# Shaping a minibinder against a Bifidobacterium acetyltransferase

The target, a GNAT family acetyltransferase from Bifidobacterium: MDAITPQFALKLTDAHARDSDQVVLVALDDDHVIGFAELLRTPRPPIDRPEAAELASLYVLADRRRQGVGRMLVEAGKRAVGNDRLALWVAGFNDNAQGFYRHIGFHETGLTQTEDMGLELEMTNY

The starting design, a 65-residue minibinder: MKKFLEDILGEEILSDKKGIRVYKLPQKLIKESDPSLSIKEIVFSIIKKLTGGKPKTTLEDLVAF

Predicted complex (target, then binder):
Amino acid sequence: MDAITPQFALKLTDAHARDSDQVVLVALDDDHVIGFAELLRTPRPPIDRPEAAELASLYVLADRRRQGVGRMLVEAGKRAVGNDRLALWVAGFNDNAQGFYRHIGFHETGLTQTEDMGLELEMTNY
Amino acid sequence: MKKFLEDILGEEILSDKKGIRVYKLPQKLIKESDPSLSIKEIVFSIIKKLTGGKPKTTLEDLVAF
């Protein structure tokens, strides 16, 4: 294998790995998009859980909360990545999302981080 | 309408008795998107194409979890 530089080779590997790691799901009611999710087969640092996948994004139409759309997206996500073990970041200020994740079997792990939008809490469903 | 979506979206992963369906977006459509866009913007761009430029849902209607 002849790589021009280690950084160049790493960037190419990351692009292909992210491409094969990423799964994006959309939830539809007829032709209406009512939610979507993004999962990564390999969690991004600082999540250090090689046994899990990451639920990187979950969005649901405001009028459809509590109609099971989020649960369907999470369940479909597990199937699509082939892994029932999930880790995620949820905003510390977002009590509604935290309650949702607890309701479907997630719990805080104790790991936290601070990003542009403030405190985030790691949660897993295992 | 379902046939058109199935021809474009590909694999249906899950559905419920109320008619809600979950599809996996083809990676080809994501790869063809502007790489500077966030995943939220990429998803909306794809849905805009699928609805002929007039999506019934806007990005602002979706709430993050």

The binder's strand 2 pairs with the target's strand at V24 to L28, while strand 1 lies against the target helix bearing M72, A76 and R79. Helix 3 covers the target's V33 and F36, and the binder's tail, including strand 3, runs along the target's L58 to A62.

All structures and binding changes here are computed, not measured. Each trial edits the running best, which begins as the starting design.

## Helix 3, strand 1 and the loops

Trial 1 is S15I/I47W, and this variant is predicted to bind less tightly than the running best. Position 15 only grazes the target's M72 either way. I47 rests on the target's V33, where tryptophan adds contact with H32 and a hydrogen bond to D31's backbone. However, binder T57 loses its hydrogen bond to V33, and binder Q27 one to the target's Q22, so the large ring may unsettle the fit.

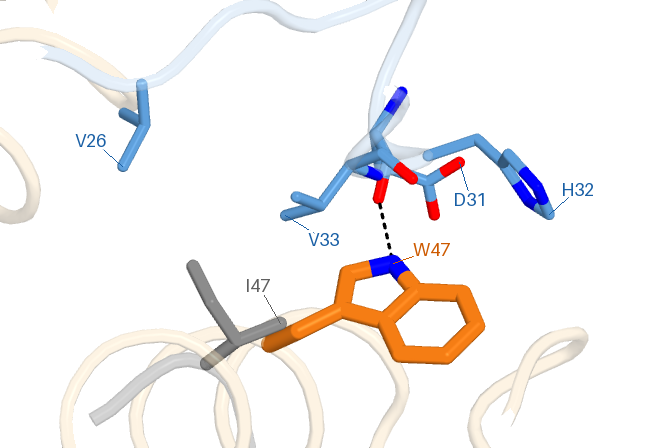
I47W beside the target's V26, D31, H32 and V33, with the old side chain gray, the new one orange and target residues blue. Each close-up shows one of several predicted models, with close polar atoms joined by dashes; a bond that most other predictions lack is treated as absent in the text.

For trial 2, L14M/K56R, the binding outlook is likely neutral. In strand 1, flexible methionine keeps leucine's contacts with the target's M72, E75 and A76 and reaches R79. Arginine at loop position 56 adds a hydrogen bond to the target's H32, which lysine already touched. The extra contacts bring no clear benefit, and neither edit is kept.

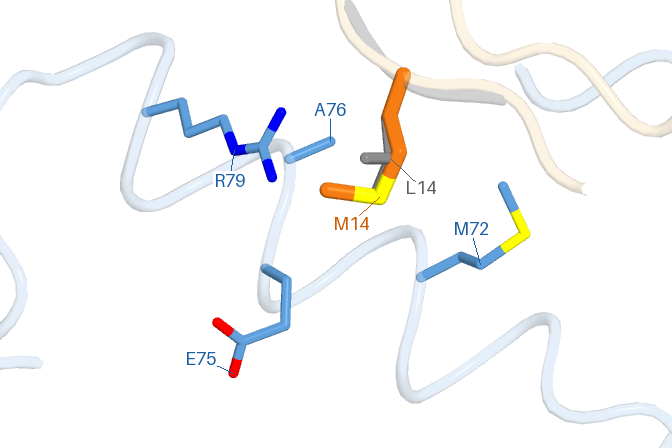
L14M with the target's M72, E75, A76 and R79.

Per the model, trial 3's L14M/S15R/K31I/D61R probably does not alter affinity. Binder M14 again reaches the target's R79, and position 15 stays peripheral. Isoleucine at 31, in helix 2, gives up a salt bridge to the target's D19, while arginine at 61 makes one with its D63. The loss and gain may cancel.

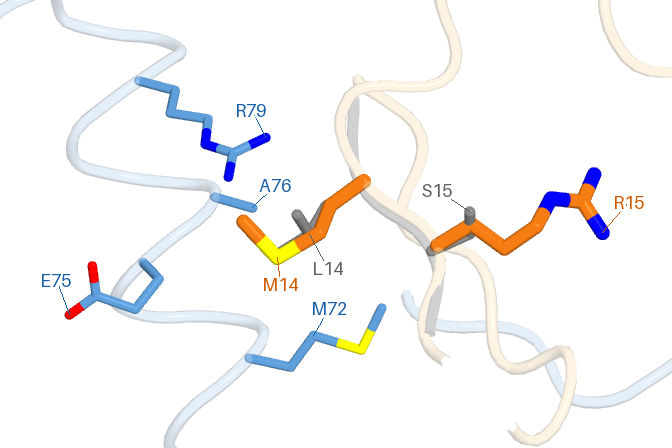
L14M/S15R with the target's M72, E75, A76 and R79.

Against the running best, trial 4's M1K/T57I likely ties on binding. The binder's first residue lets go of the target's D31. At loop position 57, isoleucine cannot make threonine's hydrogen bond to the backbone of the target's V33, but it still touches V33 and adds L61. Nonpolar contact may compensate for the bond.

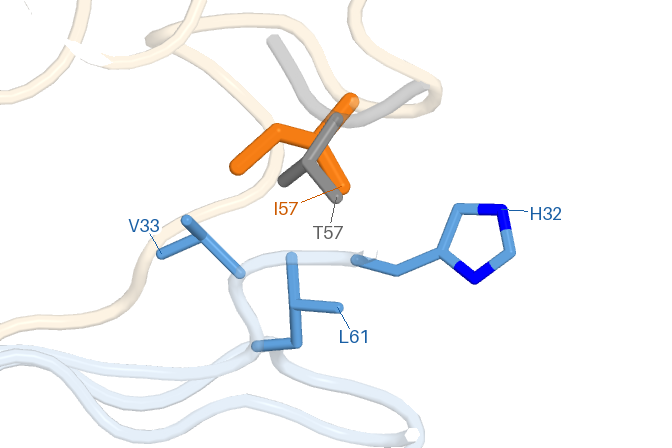
T57I near the target's H32, V33 and L61.

## Strand 3 and the tail

Our model estimates that trial 5's S15M/I20V/I39F/L62Q diminishes binding. Positions 15 and 20 keep their partners, and phenylalanine at 39, in helix 3, touches more of the target than isoleucine did. Binder L62 sits among the target's F36, Y59, V60 and L61; glutamine finds hydrogen bonds to the target's backbone but loses Y59 and V60. A polar amide in this greasy patch is a plausible cost, though it is not tested alone.

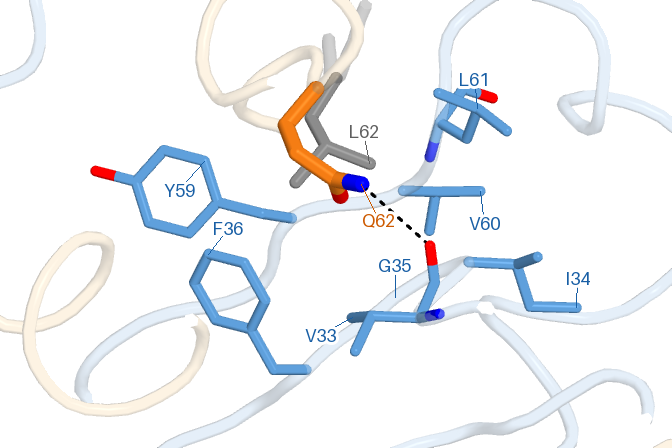
L62Q among the target's V33, F36, Y59, V60 and L61.

In trial 6, the M1P/I47V/K56R/D61M variant is expected to bind about as tightly as the running best. Positions 1 and 56 lose the target's D31 and H32 respectively, suggesting these contacts are dispensable. The smaller valine at 47 still reaches the target's V33. Methionine at 61 preserves both aspartate's contact with the target's L61 and its backbone hydrogen bond to A62.

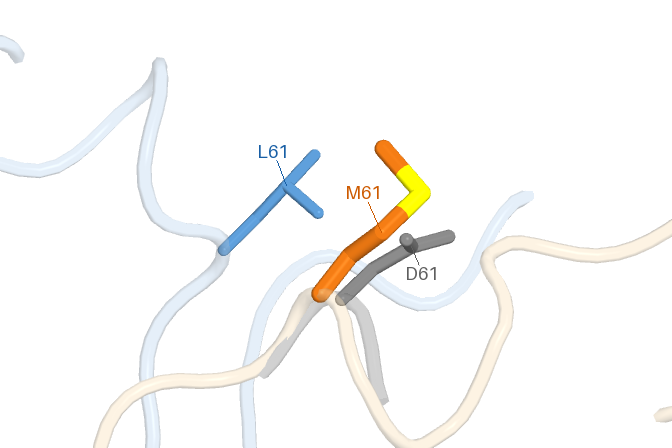
D61M beside the target's L61.

The binding outlook for trial 7, L9G/I13V/Q27R/V63D, is likely neutral. Binder L9 had only brushed the target, and valine at 13 retains the target's A76 and R79. Arginine at 27 trades hydrogen bonds to the target's Q22 for one to D19's backbone. Aspartate at 63 keeps strand 3 paired with the target's V60, an interaction that needs no particular side chain.

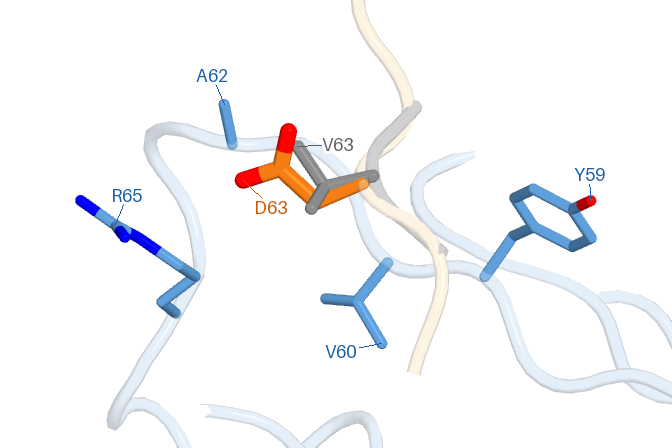
V63D with the target's Y59, V60, A62 and R65.

Per the model, Y23M/V63Y in trial 8 probably leaves affinity unchanged. Methionine at 23 preserves the backbone pairing with the target's V26 and the contact with L28. Tyrosine at 63 stays paired with the target's V60, exchanging contact with A62 for R65 and a hydrogen bond to N94. Both positions seem to contribute mainly through their backbones.

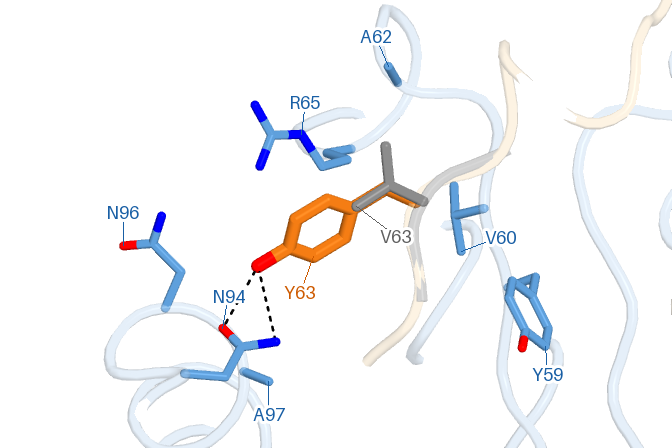
V63Y with the target's V60, A62, R65 and N94.

Trial 9, Q27N/F65Y, likely ties with the running best on binding. Asparagine at 27 bonds to the backbone of the target's D19 instead of to Q22. The binder's terminal F65 nestles among the target's L58, V60, R65, A97, F100 and Y101. Tyrosine keeps these partners and adds a backbone hydrogen bond to Y101, so either ring appears to suit the pocket. The starting design remains the running best.

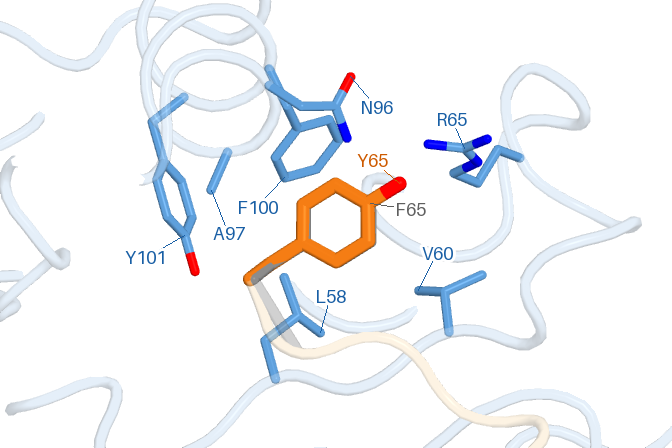
F65Y among the target's L58, V60, R65, A97, F100 and Y101.

## Strand 2 and its surroundings

Our model estimates that trial 10's I20K/L25I boosts binding. Binder I20 touched the target's I34 and M72, and lysine extends this to Q67 and V69. Its long hydrocarbon stem can lie against nonpolar groups while leaving the charge exposed. Isoleucine at 25 keeps leucine's contacts with the target's V24 and V26, and helix 3 gains contact with V26 and D31. Either edit could be responsible, and both are carried forward.

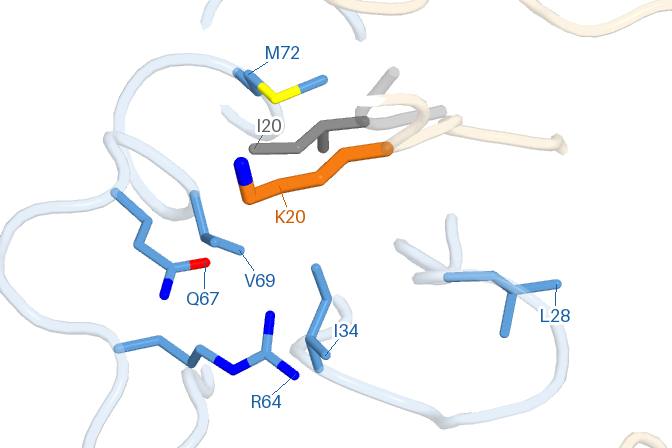
I20K with the target's I34, R64, Q67, V69 and M72.

In trial 11, the I13W/K20L/K31R/D61I variant is predicted to bind far less tightly than the running best. Tryptophan at 13 loses the target's A76 and R79, while leucine at 20 picks up D29 but drops Q67 and V69. Arginine at 31 loses the salt bridge to the target's D19, and isoleucine at 61 the backbone bond to A62. Several footholds go together, so no single edit can be blamed.

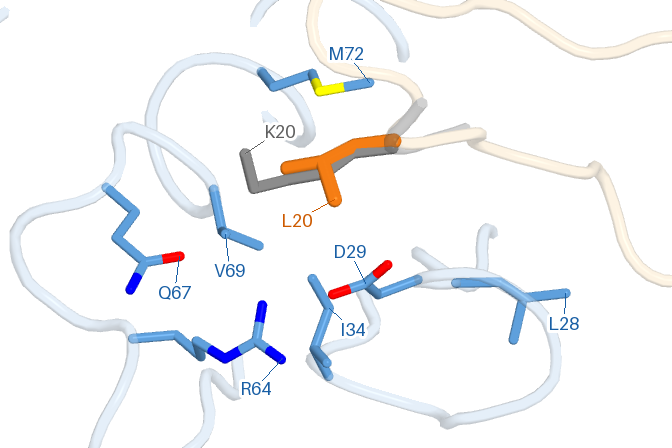
K20L with the target's D29, I34, Q67, V69 and M72.

For trial 12, K24I/A64P, the binding outlook is likely neutral. Isoleucine at 24 removes a positive charge near the target's R41 and reaches A80. Proline at 64 still touches the target's Y59 but loses alanine's backbone hydrogen bond to N94. Strand 1 also sheds some contact with the target's helix, and these losses may offset any relief from repulsion.

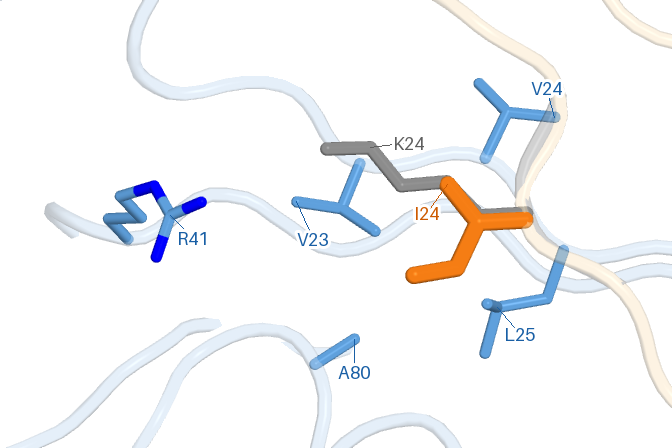
K24I near the target's V23, L25, R41 and A80.

## Helix 3 and the neighboring strands

Per the model, trial 13's D7K/S33E/I39L/K40P probably boosts affinity. Positions 7 and 33 have no lasting target contact before or after. Leucine at 39 keeps the target's V24 and F36 and adds E38, while proline at 40 keeps F36 but leaves Y59. Proline often suits a helix's first turn and may steady helix 3, though these small contact changes do not settle the cause. All four edits join the running best.

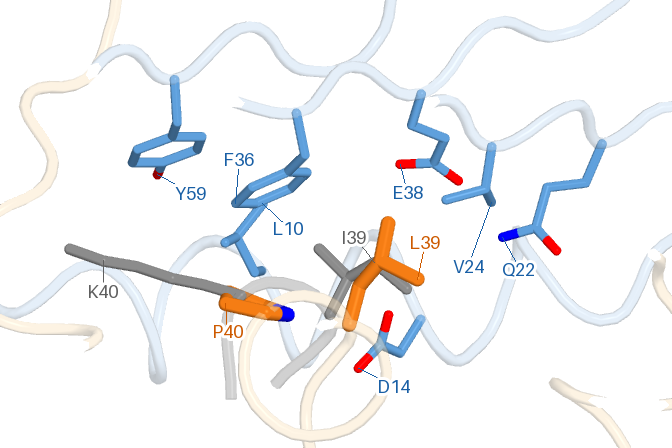
I39L/K40P with the target's V24, F36, E38 and Y59.

Against this running best, trial 14's V22M/L39Y likely loses on binding. Methionine at 22 keeps most of valine's partners but loses the target's L25. Tyrosine at 39 leaves the target's V24 and F36, hydrogen bonding instead to Q22 and the backbone of A15. Those polar bonds may be poor payment for the nonpolar packing, although V22M could share the cost.

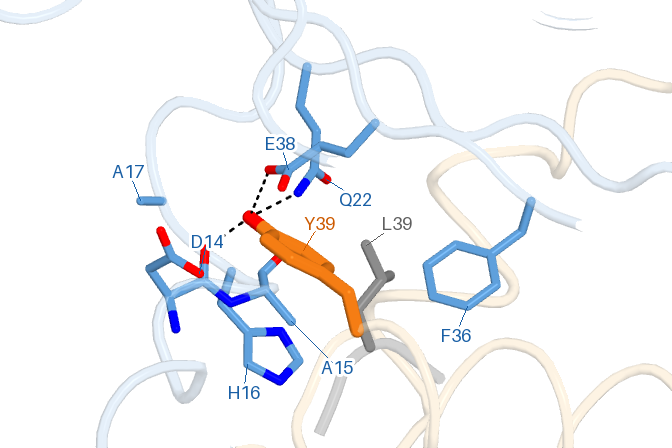
L39Y with the target's A15, Q22, F36 and E38.

Our model estimates that D16E/R21Y/K24L/L37K, trial 15, diminishes binding. Position 16 still touches the target's M72, position 21 still pairs with L28, and position 37 stays off the interface. Leucine at 24 removes the charge near the target's R41 but loses V23. Binder K20 also slips away from the target's Q67 and V69, which may matter more, though the edit responsible is unclear.

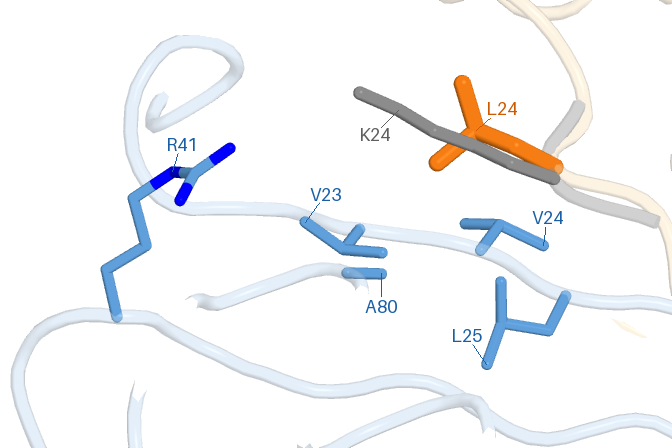
K24L near the target's V23, L25, R41 and A80.

## Between the target's sheet and helix

In trial 16, the V22I/T57N variant is expected to bind about as tightly as the running best. Binder V22 fits between the target's L25 and A27 on one side and M72, L73 and A76 on the other. Isoleucine, similarly branched, keeps them all. Asparagine at 57 preserves the hydrogen bond to the target's V33 but loses contact with L61, at no evident cost.

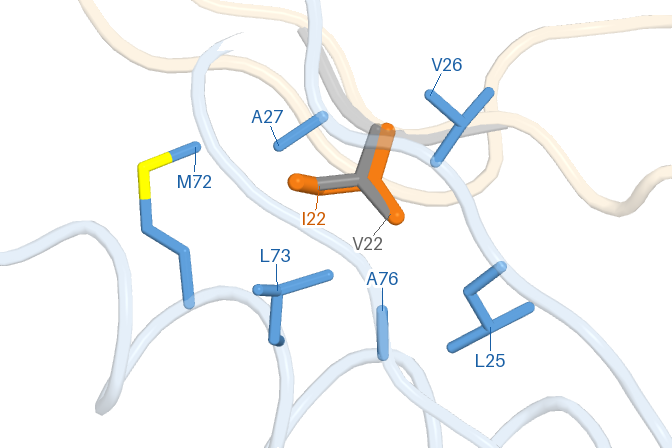
V22I among the target's L25, A27, M72, L73 and A76.

The binding outlook for trial 17, L14M/V22I, is likely neutral. Both new side chains retain their predecessors' partners, including the target's M72 and A76, while binder K20 loses the target's Q67. A little more hydrocarbon seems to add nothing here, and neither edit is kept.

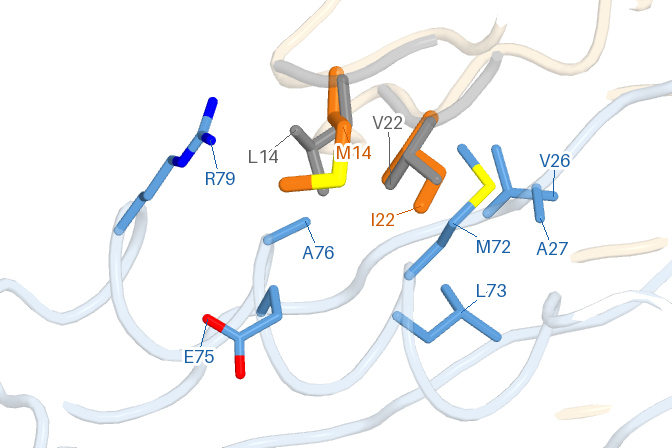
L14M/V22I with the target's A27, M72, L73, E75, A76 and R79.

## What this target wants

The overall best comes from trial 13 and carries D7K/I20K/L25I/S33E/I39L/K40P. It is predicted to bind better than the start, with a confidently modelled interface.

Its sequence: MKKFLEKILGEEILSDKKGKRVYKIPQKLIKEEDPSLSLPEIVFSIIKKLTGGKPKTTLEDLVAF

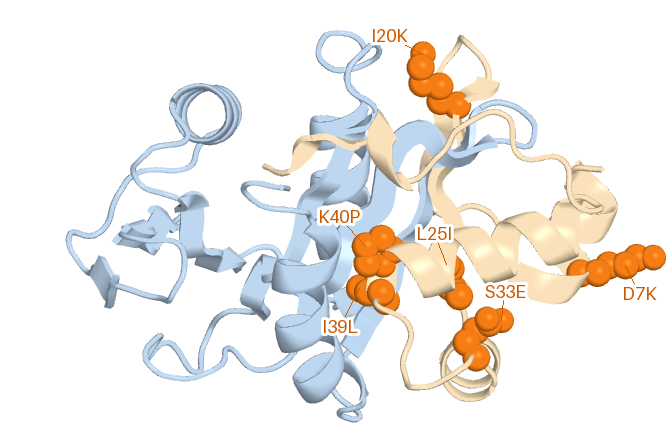
The final complex, with the target pale blue, the binder pale orange and side chains that differ from the start as orange spheres.

The predictions favor a binder that pairs backbones with the target in two places: binder positions 21, 23 and 25 along the target's V24 to L28, and 61, 63 and 65 along its L58 to A62. Side chains at 23 and 63 can vary considerably.

Around these pairings, they favor nonpolar side chains of moderate size: isoleucine or valine at 13, 22 and 47, leucine or methionine at 14, and leucine at 39 and 62. Position 65 suits an aromatic ring. Lysine at 20, reaching the target's Q67 and V69, and proline at 40 belong to the favored design, though each arrived with other edits.

With the same caution about combined edits, the predictions argue against tryptophan at 13 or 47, aromatic rings at 39, glutamine at 62 and methionine at 22. Above all, avoid giving up established nonpolar packing or backbone pairing for extra side-chain hydrogen bonds, which repeatedly bring no predicted gain here.